Scientist: The binder covers a strand and the tail of a C-type lectin domain-containing protein from Panagrolaimus sp. JU765, along with the neighbouring helices.

The target is: MFAGGSAFNFNSAQEICQKQNANVVSIHNEAENTIVGKLTTLEQGFKSHIVGVWIGLTYSNGAWNWTDGTTFNYQAWGDQDPDNVDRQKCVVFYPDGASDDDYDNYIMQWDTSTCTDNFLRVVCKKDSKSVPISEKP

The starting 77-residue minibinder is: MKIRIFLKIEKNDDGTVNIYIIIVASPTEEEVYDIASQLFDFVIDVDNEKVYIKGKPVPLTEENKEILEKGKELLKQ

Colleague: All the structures and binding outcomes here are computed estimates, and none has been measured.

Scientist: With the starting design as the baseline, what does p.Ala25Pro do?

Colleague: Predicted affinity falls sharply. Ala25, on the binder's second strand, pairs backbone to backbone with target Val122, whereas the proline design has no reliable placement. Proline lacks an amide hydrogen, which probably spoils the pairing.

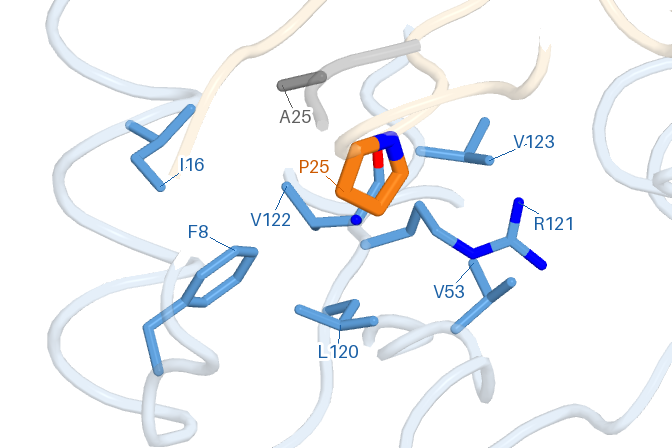
p.Ala25Pro overlaid on the baseline pose near target Val122, with the old side chain gray, the new orange and target residues blue. The close-ups each come from a single predicted structure, whose polar contacts are dashed; the text follows the consensus of the predictions, so the two can differ.

Scientist: And p.Leu75Ile, in the binder's second helix?

Colleague: Predicted binding is essentially unchanged. Both residues rest against target Gln20 and hydrogen-bond through their backbone to target Asn21 and Lys126. A similarly sized hydrophobic group seems to serve equally well.

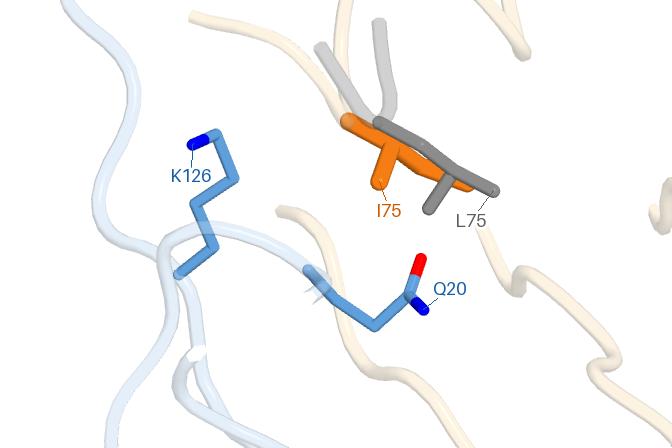
p.Leu75Ile beside target Gln20 and Lys126.

Scientist: What about p.Ile21Pro?

Colleague: It is expected to be a weaker binder. Ile21, on the second strand, touches target Lys126 and pairs with its backbone. With proline the binding position is uncertain, plausibly because another amide hydrogen is missing.

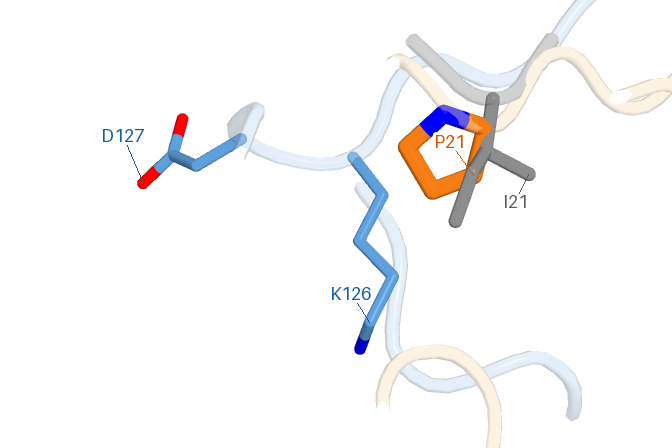
p.Ile21Pro near target Lys126 and Asp127.

Scientist: How does p.Pro27Leu fare?

Colleague: It is far inferior by the score. Pro27, in the loop after that strand, lies against target Gly5 and Leu120; the leucine design finds no convincing fit. Proline's compact, rigid ring may hold the loop in shape.

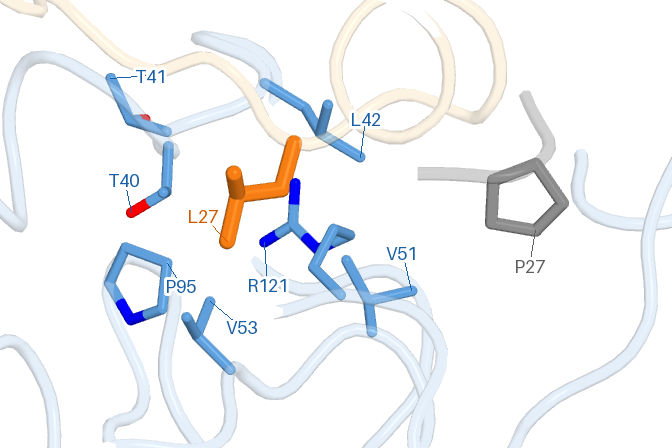
p.Pro27Leu overlaid on the baseline pose near target Leu42, Val53 and Arg121.

Scientist: What follows from p.Leu74Asp?

Colleague: Predicted binding is greatly reduced. Leu74, in the second helix, makes a backbone hydrogen bond to target Lys126, and with aspartate the complex cannot be placed reliably. That bond needs no particular side chain, so perhaps the charge disturbs the helix's packing.

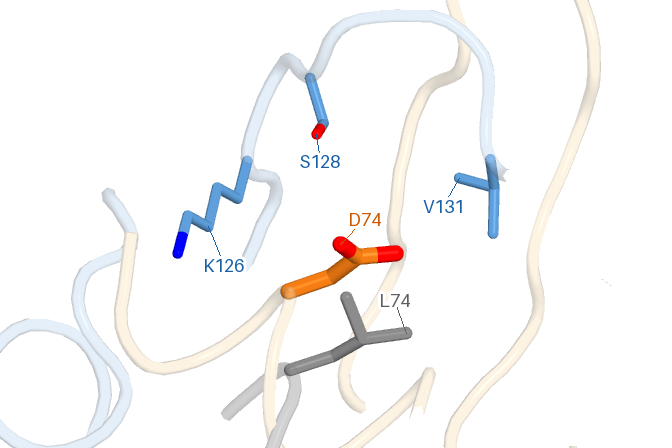
p.Leu74Asp near target Lys126, Ser128 and Val131.

Scientist: What happens with p.Glu30Lys + p.Asp34Lys?

Colleague: Predicted affinity rises, and this becomes the baseline. In a binder loop, Glu30 lay against target Leu42, while Lys30 hydrogen-bonds to the backbone of target Leu39 and Thr41. Lysine's positive tip suits exposed carbonyls at a helix end. Position 34, in the binder's first helix, has no lasting target contact either way, but neither change is tested alone.

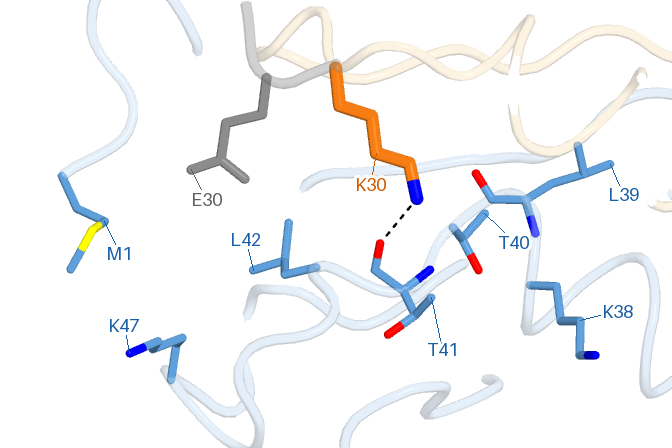
p.Glu30Lys near target Leu39, Thr41 and Leu42.

Scientist: And p.Ile5Leu + p.Val17Ile?

Colleague: That is expected to be a much weaker binder. Position 5, on the first strand, loses a faint contact with target Gln20. Ile17, on the second, keeps valine's pairing with target Val131 and contact with Ile133, and adds packing against Val131. Binder Ile19 loses its own packing there, but these contacts don't explain so large a drop.

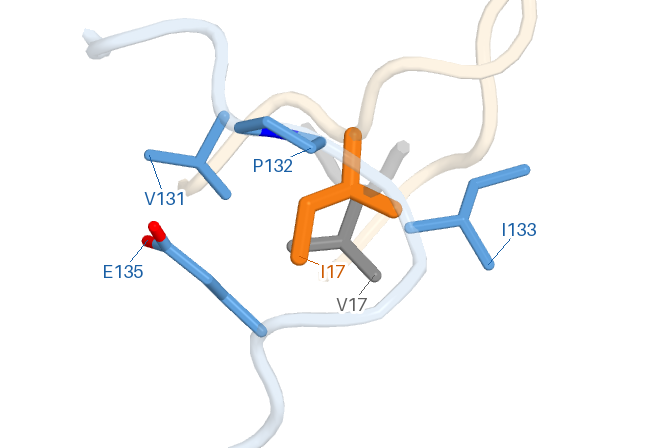
p.Val17Ile near target Val131, Pro132 and Ile133.

Scientist: What about p.Val17Thr + p.Ile19Phe?

Colleague: Predicted affinity falls steeply, and the binder shifts. Thr17 only grazes target Ser130, giving up the Val131 pairing and Ile133 contact. Phe19 still touches target Val131 but no longer pairs with Lys129. Polarity at one site or bulk at the other may loosen the strand from the tail.

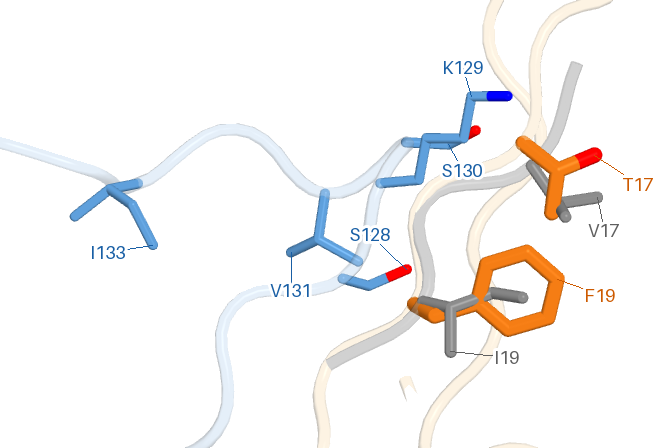
p.Val17Thr + p.Ile19Phe along target Lys129, Ser130, Val131 and Ile133.

Scientist: How does p.Thr28Val + p.Glu66Lys compare?

Colleague: It is about level by the score, so the baseline stays. Loop residue 28 gains a hydrophobic contact with target Leu42. In the second helix, lysine loses Glu66's contact with target Ile133 and hydrogen bonds to Ser134. Gain and loss may cancel.

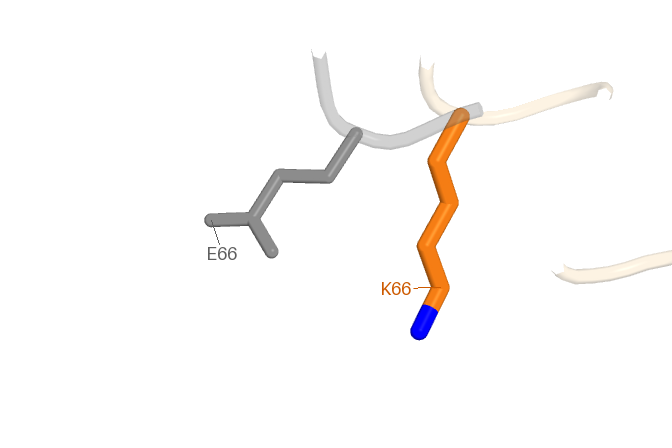
p.Glu66Lys, with the old binder overlaid on the new pose and no target residue close enough to draw.

Scientist: What does p.Leu75Ala give?

Colleague: A large fall in predicted affinity. The backbone hydrogen bond moves from target Asn21 to Lys126. Since isoleucine was tolerated, hydrophobic bulk here probably helps seat the end of the helix.

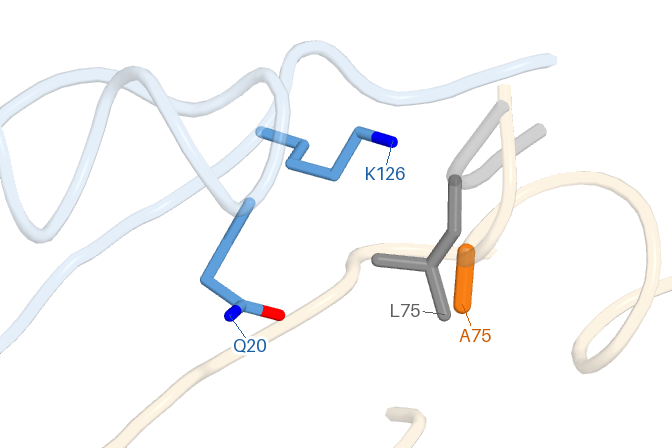
p.Leu75Ala beside target Gln20 and Lys126.

Scientist: And p.Ile23Asp?

Colleague: Predicted binding is much reduced, with no dependable arrangement of the complex. Ile23, on the second strand, lies against target Gln20 and Cys124 and pairs with the latter's backbone. Aspartate is a poor strand former, and burying its charge is probably costly.

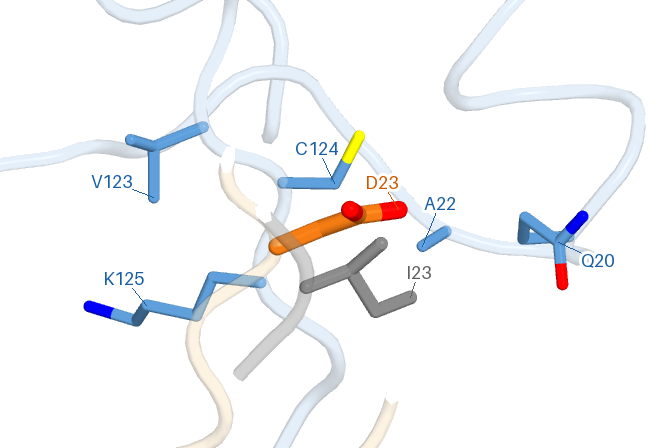
p.Ile23Asp overlaid on the baseline pose near target Gln20 and Cys124.

Scientist: What about p.Ile21Asn + p.Ala25Glu?

Colleague: The design is far inferior by the score. The original residues pair with target Lys126 and Val122, while the variant has no trustworthy placement. Polar side chains may fit badly along this seam, though either change could be responsible.

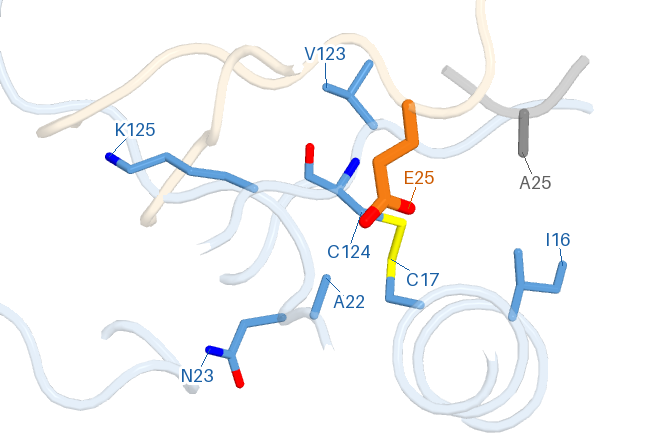
p.Ala25Glu overlaid on the baseline pose near target Ile16, Val123 and Cys124.

Scientist: How does p.Asn64Tyr do?

Colleague: Predicted binding is improved, making this the baseline. Neither residue at this second-helix position keeps contact with the target, so the contacts offer no explanation.

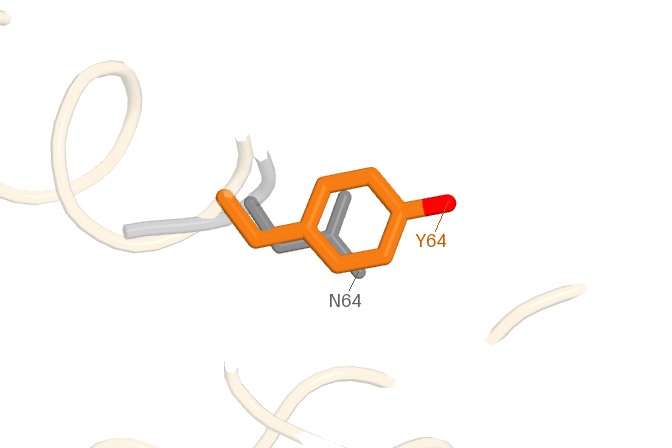
p.Asn64Tyr, with no target residue close enough to draw.

Scientist: And p.Tyr20Gln on the binder?

Colleague: It is expected to be a stronger binder, and it is carried forward. On the second strand, tyrosine touched target Ser128; glutamine keeps that contact and reaches target Lys125 too. A slimmer, flexible side chain may fit better here.

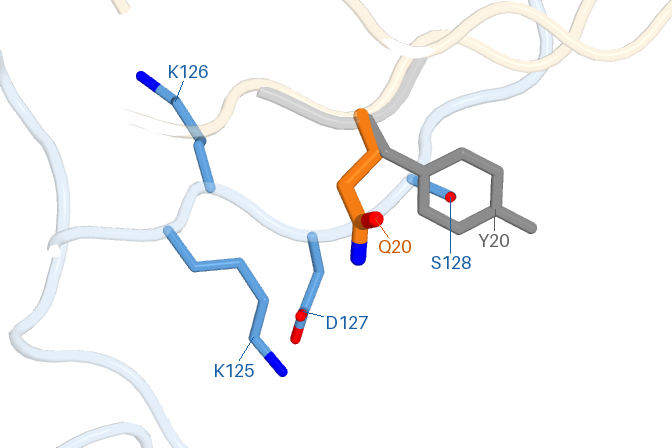
p.Tyr20Gln beside target Lys125 and Ser128.

Scientist: What comes of p.Ile19Gln + p.Leu74Ile?

Colleague: Predicted affinity drops a long way. Gln19 trades isoleucine's pairing with target Lys129 and packing against Val131 for a backbone hydrogen bond to Ser128. Ile74 keeps its bond to target Lys126, but leans on that residue instead of Lys129. Lost hydrophobic contact with the tail is a plausible cause, though the changes aren't separated.

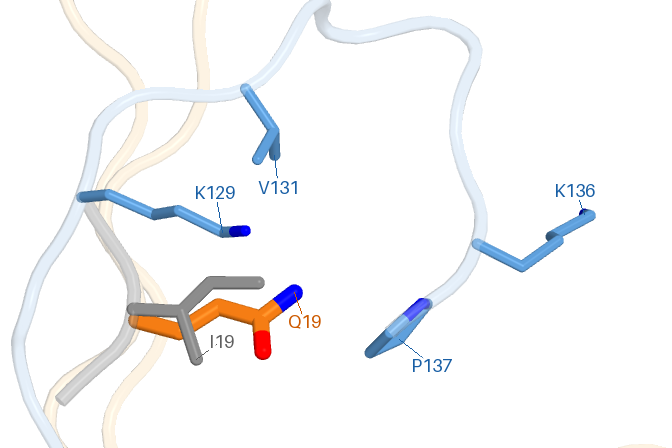
p.Ile19Gln near target Lys129 and Val131.

Scientist: What about p.Ala25Val + p.Leu39Phe?

Colleague: Predicted binding is heavily reduced. Val25 keeps the pairing with target Val122 and adds contact with it and Ile16. In the binder's first helix, Leu39 touched target Ile35, Lys38 and Leu39, whereas phenylalanine retains only Lys38. Extra bulk at either site may keep that helix from settling.

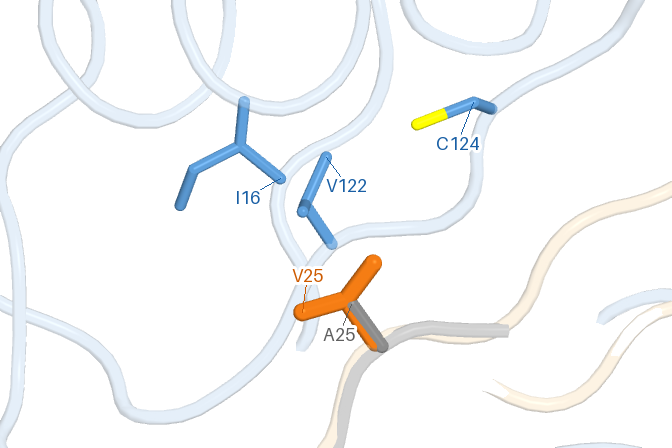
p.Ala25Val near target Ile16, Val122 and Cys124.

Scientist: And p.Gln20Leu + p.Ile35Val, both on the binder?

Colleague: The design is superior by the score and becomes the baseline. Leu20 keeps contact with target Lys125 and exchanges Ser128 for Asp127. Val35, in the first helix, touches target Lys38 and Leu39 as isoleucine did. Leucine may suit the hydrocarbon stem of Lys125, but the credit cannot be divided.

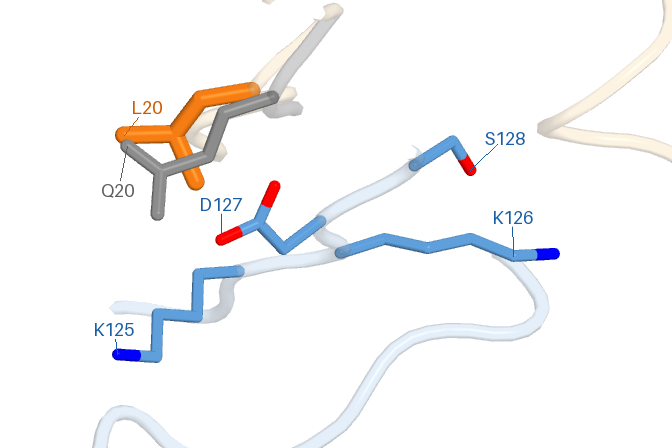
p.Gln20Leu beside target Lys125, Asp127 and Ser128.

Scientist: Which design is best overall?

Colleague: That last one, which is expected to be a far stronger binder than the start and has a confidently predicted interface. It carries p.Tyr20Leu + p.Glu30Lys + p.Asp34Lys + p.Ile35Val + p.Asn64Tyr.

Its sequence is: MKIRIFLKIEKNDDGTVNILIIIVASPTEKEVYKVASQLFDFVIDVDNEKVYIKGKPVPLTEEYKEILEKGKELLKQ

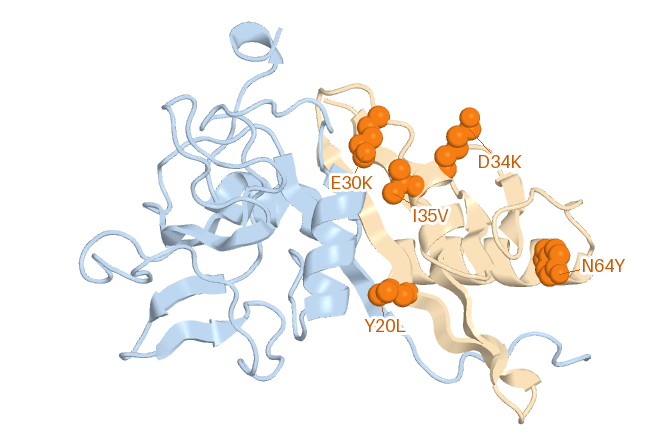
The final complex, with the target pale blue, the binder pale orange and side chains that differ from the start as orange spheres.

Scientist: So what does this target want from a binder?

Colleague: The predictions favor an unbroken strand pairing along target Val122 to Val131, with binder Val17, Ile19, Ile21 and Ile23 supplying branched hydrophobic side chains, small Ala25 at the end and Pro27 just beyond. Binder position 20 does better with glutamine than tyrosine beside target Lys125, and leucine serves in the best design.

Against the target helix bearing Lys38 and Leu39, they favor aliphatic residues at binder positions 35 and 39, with Lys30 reaching its backbone. The binder's second helix does well with Leu74 and leucine or isoleucine at 75. They disfavor proline within the paired strand, aspartate at 23 or 74, leucine at 27 and alanine at 75. Combined changes also caution against polar residues at 17, 19, 21 and 25, and added bulk at 17, 19, 25 and 39.